# Mutating a nanobody against MobD

The target is the protein MobD from Pseudomonadota.

Target sequence: MAKNIYLIGGSKGGVGKSIVTMATIDYLQTLGEAVLLIESDTSNPDVYKAYQDSTRAELLNLDEADGWIQLVNLCDAEPESVVVVNTAARNNQGVSAYGETLNSTLAELKRRLVTLWVINRQRDSLELLKQYRDAFPPSANTAVHVVRNGYFGDEGKFELYNGSKVRESIEEQGGRSVTFPDLADRVSNDLYSKRMSIAVAAKELPIGNRAELNRWRSEVKKSLQGIVNE

Starting nanobody, numbered sequentially rather than by an antibody scheme: EVQLVESGGGLVQPGGSLRLSCAASDYIFLFYRVGWYRQAPGKGREFVAAIRSYGSTEYADSVKGRFTISRDNSKNTVYLQMNSLRAEDTAVYYCAALVSPAWGKYYWGQGTQVTVSS

Modelled complex:
Amino acid sequence: MAKNIYLIGGSKGGVGKSIVTMATIDYLQTLGEAVLLIESDTSNPDVYKAYQDSTRAELLNLDEADGWIQLVNLCDAEPESVVVVNTAARNNQGVSAYGETLNSTLAELKRRLVTLWVINRQRDSLELLKQYRDAFPPSANTAVHVVRNGYFGDEGKFELYNGSKVRESIEEQGGRSVTFPDLADRVSNDLYSKRMSIAVAAKELPIGNRAELNRWRSEVKKSLQGIVNE
Amino acid sequence: EVQLVESGGGLVQPGGSLRLSCAASDYIFLFYRVGWYRQAPGKGREFVAAIRSYGSTEYADSVKGRFTISRDNSKNTVYLQMNSLRAEDTAVYYCAALVSPAWGKYYWGQGTQVTVSS
Repeated sequence: MAKNIYLIGGSKGGVGKSIVTMATIDYLQTLGEAVLLIESDTSNPDVYKAYQDSTRAELLNLDEADGWIQLVNLCDAEPESVVVVNTAARNNQGVSAYGETLNSTLAELKRRLVTLWVINRQRDSLELLKQYRDAFPPSANTAVHVVRNGYFGDEGKFELYNGSKVRESIEEQGGRSVTFPDLADRVSNDLYSKRMSIAVAAKELPIGNRAELNRWRSEVKKSLQGIVNE
Repeated sequence: EVQLVESGGGLVQPGGSLRLSCAASDYIFLFYRVGWYRQAPGKGREFVAAIRSYGSTEYADSVKGRFTISRDNSKNTVYLQMNSLRAEDTAVYYCAALVSPAWGKYYWGQGTQVTVSS
């Protein structure tokens, strides 16, 4: 079984890349996968801060060639680990400039690159997705899925994406469009302020907070089935 | 609730060795940074060593090169191998699991006595 690389991308800060990244790690760990976290949001490394004690994690600057070289080398050195990459909006230029370093090595690594592109309801989310797909064009070794962040509304509220040619293109290439559940503010604030992984939070938070977290984890599983861990 | 149980303390001569063990009651232990702290009579508790679930380690300067922390995740156990023991290593040694540094929450064991004397 190939160990995929999951890249969580999105157009700008605040679209929810961090919570989708944390959810992806949590889901993979409940399936028994060893996970290597690559945090590339070096200005706001929220996922790294929450996961660094419990999960193998590295900070890499994907605005620079060296960061992409190290990413490839870590993927090669850790063949038994699923790799999860959290990106910053500014990394889109680094993807255009240096993403070929990863793209050209996927076959040799025996890995697929599976992109989870997180969107809000605004046009900019779609524009940067088009640019991202130029760097990682469709191939046997790549997949792109779109994740509507339910924080911004129910699935039907994503009218720009739902009616877009980008959605049609994604789905024609075998990608899926999913809607990620919203987590109650009280619980999401705990995760960030206490810098906890989801698994630790499910054990350590107050009983009401744990109940909401576990409800949300069940919904996350439904959203990620079929796009994470095949 | 996570419970931590230390063992392996005892009386040893200077230059000798001991191995401390810290066993956890719950699999969530695999997610915590686990460490050893020690407290000599009349002194505050001080950091000795810590290990993350994936093997990354940290040591106090006073023990580097002499002490080795390790873990066996299949047994939910962390070990402290103490070599070249000195009188100043005499203390109660506590295992601690750090839930979150930002929260400041720890689980503590009961402690095990290490005495280094001629």

Every structure and binding outcome here is a computational prediction, and none comes from an experiment.

## 1. W103→T

W103→T, in the nanobody's CDR3 loop, is predicted to be tolerated. Tryptophan rests against the target's K194, M196 and E204, while threonine reaches only K194. The large ring's extra contacts seem to add little, but with no gain, the starting design remains the current lead.

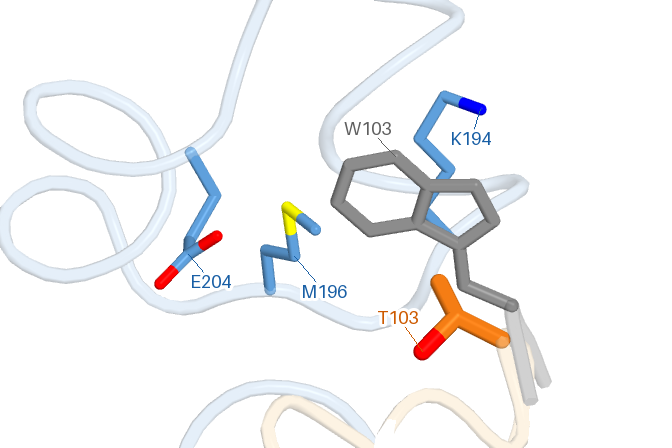
W103→T beside target K194, M196 and E204, with the old side chain gray, the new one orange and target residues blue. Throughout, dashed lines are the polar contacts of just the one model drawn; some don't hold up in repeat predictions, and the text doesn't count them.

## 2. S100→Y

With S100→Y, also in CDR3, predicted affinity decreases sharply. Serine hydrogen-bonds to the backbone of target K194. Tyrosine instead bonds to the backbone of E204 and lies against M196 and E204, both of which lose contact with the nanobody's W103. The ring may be too bulky for this spot, and serine stays.

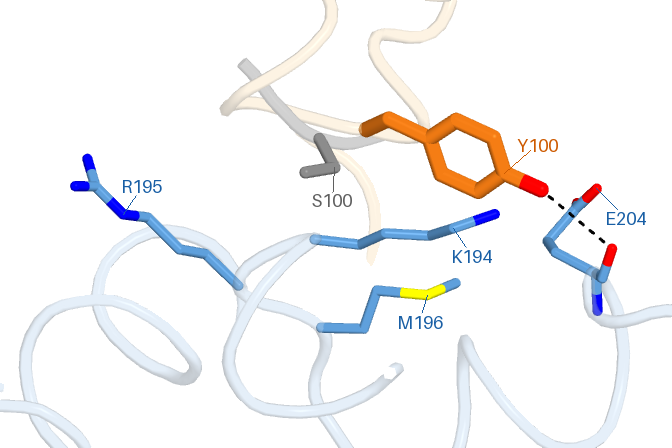
S100→Y with target K194, R195, M196 and E204.

## 3. K105→G

The CDR3 mutation K105→G is predicted to be harmful. Glycine gives up lysine's salt bridge to target E204, and the nanobody's W103 loses touch with target K194. Both the missing charge and a floppier loop could contribute. The current lead keeps its lysine.

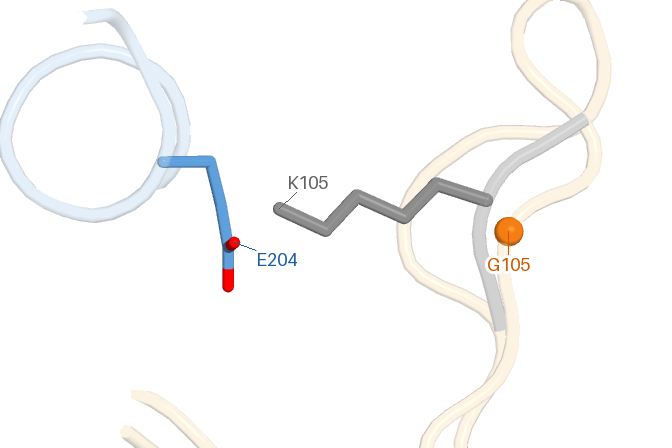
K105→G with target E204.

## 4. A102→S

Predicted binding is essentially unchanged by A102→S in CDR3. Either small side chain sits against target K194 and R195, and the added hydroxyl finds no hydrogen-bond partner on MobD. The mutation is not carried forward.

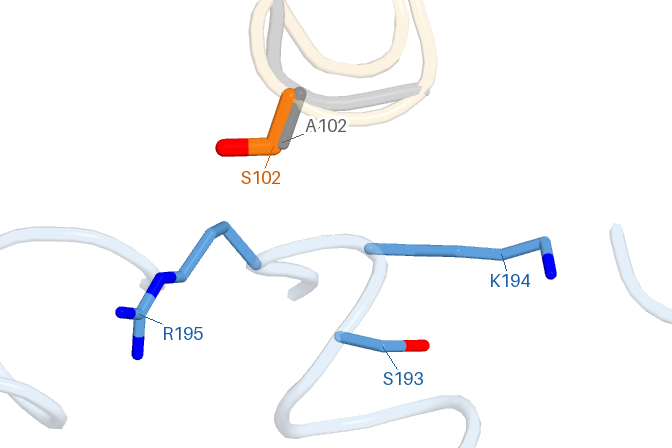
A102→S near target S193, K194 and R195.

## 5. V99→L

V99→L, near the start of CDR3, brings a large predicted loss. Valine and leucine both touch target E204, so the contacts do not explain the drop. Perhaps the loop depends on valine's compact, branched shape. Valine is retained.

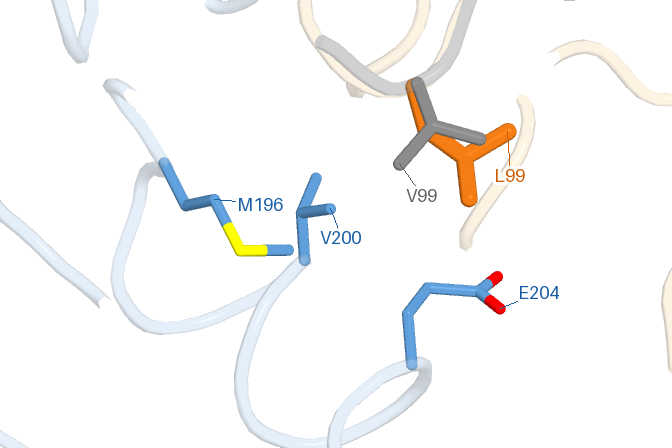
V99→L with target M196, V200 and E204.

## 6. S100→Q

S100→Q is predicted to be very damaging and is set aside. The hydrogen bond moves from the backbone of target K194 to that of R195, and the nanobody's A102 loses its contact with K194. Like tyrosine, glutamine finds a substitute bond, which suggests that serine's short reach matters more than simply having a partner.

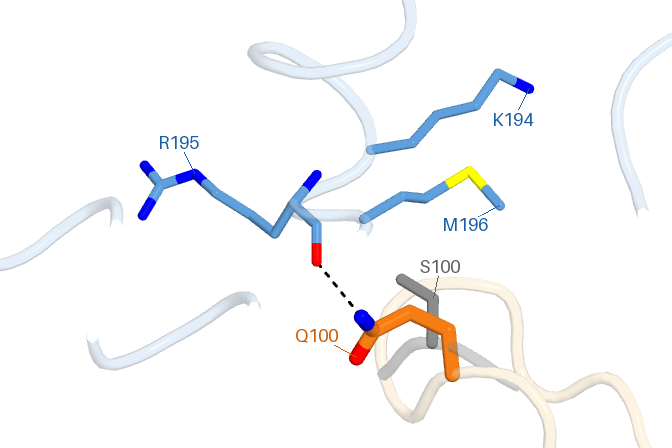
S100→Q beside target K194, R195 and M196.

## 7. V99→R

Predicted binding is much weaker with V99→R. Arginine forms a salt bridge to target E204, and the nanobody's F31 gains contacts with target Q29 and S54. However, CDR3 loses the bridge from its K105 to E204, and its A102 parts from target R195. As with leucine, a larger residue may disturb the loop. The starting design is still the current lead.

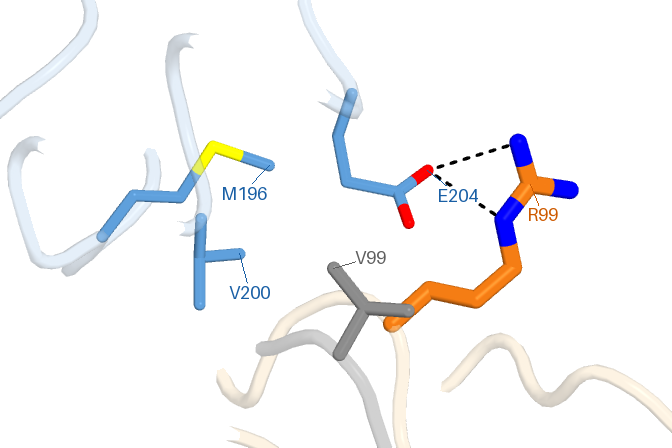
V99→R with target M196, V200 and E204.

## 8. D26→Q

D26→Q, in CDR1, is predicted to be advantageous. Aspartate forms a salt bridge with target K203, whereas glutamine makes no lasting contact with MobD. Next door, however, the nanobody's Y27 now settles against target A199 and K203 and hydrogen-bonds to the A199 backbone, while its neighbor I28 leaves K203.

The benefit therefore looks indirect: releasing the salt bridge may let the loop lay an aromatic ring on the target helix. This variant becomes the current lead.

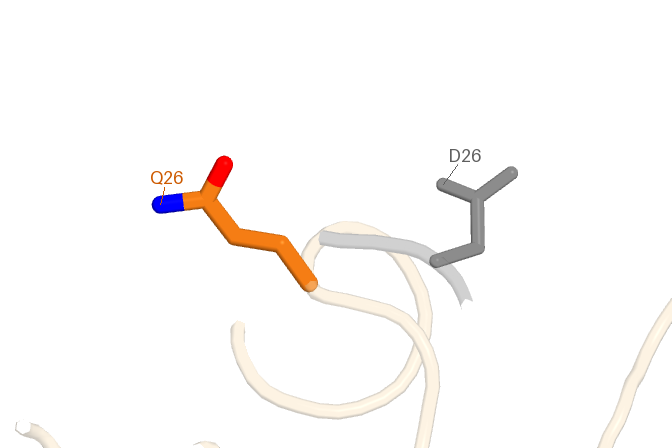
D26→Q, with the old nanobody laid onto the new pose and no target residue near enough to draw.

## 9. S53→I

Predicted affinity decreases steeply with S53→I in CDR2. In the current lead, this serine hydrogen-bonds to the backbone of target D53 and S54. The variant cannot be placed reliably on MobD, so its contacts are unknown, but a bulky hydrocarbon is a plausible misfit against polar backbone groups. Serine stays.

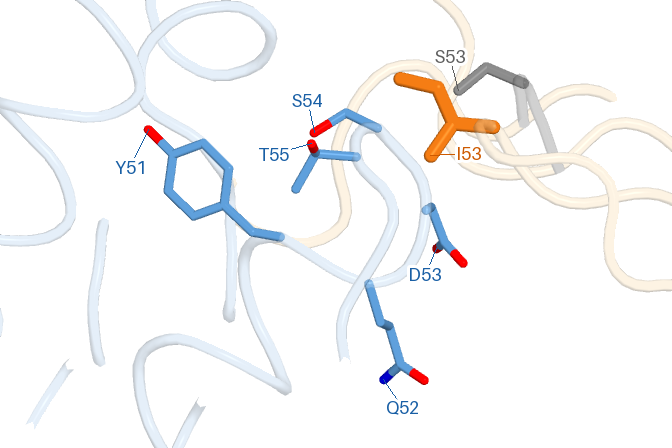
S53→I, laid onto the earlier design's pose, with target Y51 through T55.

## 10. Y107→L

At the end of CDR3, Y107→L is predicted to be very harmful. Tyrosine lies against target E204 and hydrogen-bonds to it, while leucine only grazes it. The nanobody's W103 and Y27 also lose contact with target E204 and A199 respectively, although its S53 gains a backbone bond to target D53. Leaving the E204 carboxylate short of a polar partner is a likely cost, and the variant is dropped.

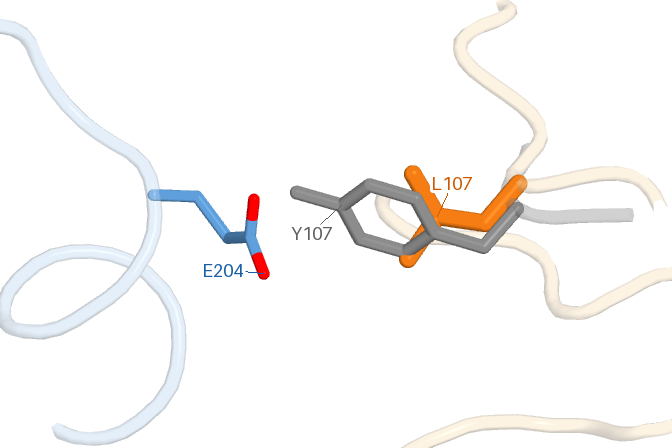
Y107→L with target E204.

## 11. Y32→R

Y32→R in CDR1 gives a large predicted loss. Tyrosine covers target V200 and E204 and hydrogen-bonds to the latter. No trustworthy binding arrangement emerges for the arginine variant. Its charge could suit E204 in principle, but a flexible chain may be a poor substitute for a ring over hydrophobic V200. The current lead is unchanged.

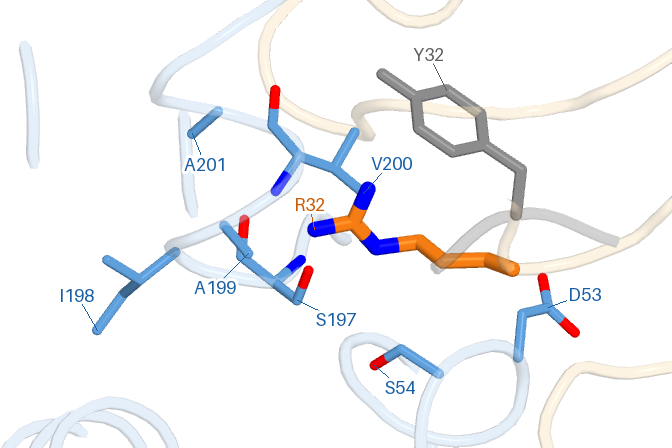
Y32→R, laid onto the earlier design's pose, with target D53, S54 and S197 through A201.

## 12. V99→L

V99→L, this time in the design carrying Q26, again makes predicted binding much weaker. Leucine still touches target E204, but the nanobody loses salt bridges from its R33 to target D53 and from its K105 to E204. Its Y27 also leaves target A199. These scattered losses suggest that extra bulk here shifts the wider interface, and valine stays.

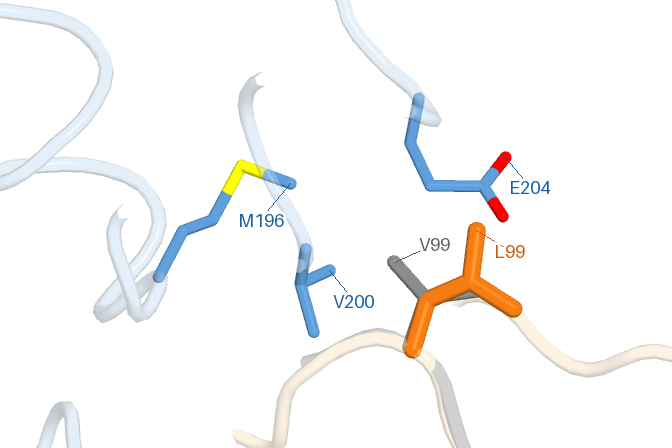
V99→L in the Q26 design, with target M196, V200 and E204.

## 13. Y107→R

With Y107→R, predicted affinity increases. Arginine keeps the contact with target E204 and replaces tyrosine's hydrogen bond with a salt bridge. Read alongside the leucine variant, this suggests that the position needs a polar group that reaches E204, preferably a positive one.

Elsewhere, the nanobody's P101 meets target R195, and its F31 trades packing against target S54 for a backbone hydrogen bond. Its R33 loses the salt bridge to target D53, and its W103 leaves target M196. The variant becomes the current lead.

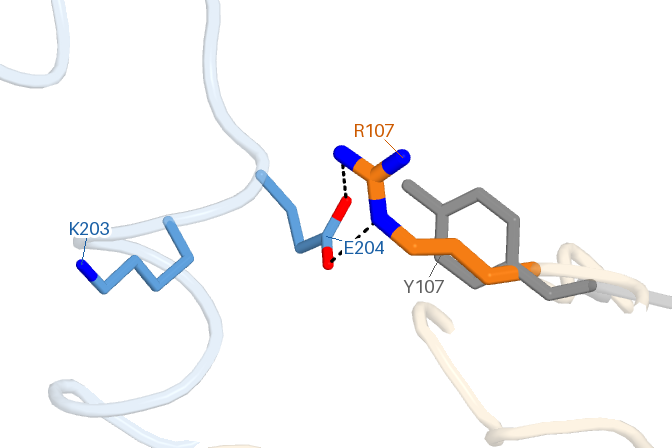
Y107→R beside target K203 and E204.

## 14. Y54→F

Y54→F in CDR2 is predicted to be harmless. Removing the hydroxyl costs a hydrogen bond to the backbone of target Q52, but the ring still lies along target S54, T55 and R56, and seems to do most of the work. The mutation offers no gain and is not kept.

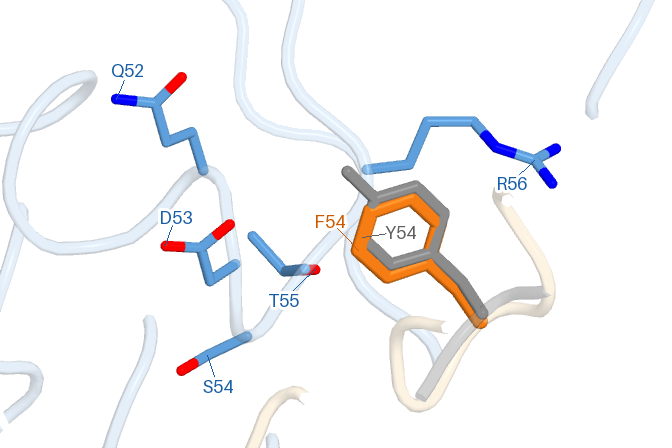
Y54→F with target Q52 through R56.

## What MobD wants from a binder

The best design overall carries D26→Q and Y107→R. Its predicted binding is much stronger than that of the starting nanobody, and its interface is modeled with confidence.

Final sequence: EVQLVESGGGLVQPGGSLRLSCAASQYIFLFYRVGWYRQAPGKGREFVAAIRSYGSTEYADSVKGRFTISRDNSKNTVYLQMNSLRAEDTAVYYCAALVSPAWGKYRWGQGTQVTVSS

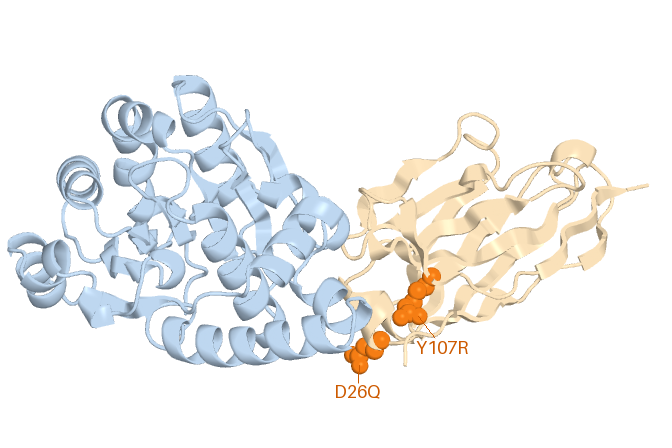
The whole final complex, with MobD pale blue, the nanobody pale orange and the side chains of Q26 and R107 as orange spheres.

The predictions favor a binder that surrounds target E204 with polar partners. Arginine does best among the residues tried at nanobody position 107, and tyrosine at 32 supplies a hydrogen bond while covering target V200. Lysine at 105 is preferred to glycine, though its salt bridge is not a steady feature of the final model. On the same helix, target A199 and K203 take the ring of the nanobody's Y27, an arrangement that appears with glutamine at 26.

The predictions also favor small residues at three nanobody positions: serines at 53 and 100, which bond to the target backbone, and valine at 99. There is more freedom at 54, 102 and 103, where phenylalanine, serine and threonine respectively are tolerated.

The changes they disfavor are added bulk at 53, 99 or 100, leucine at 107, arginine at 32 and glycine at 105. A salt bridge alone is a poor guide: predicted binding improves when one is removed at 26 and worsens when one is added at 99, so each needs weighing against what happens to its neighbors.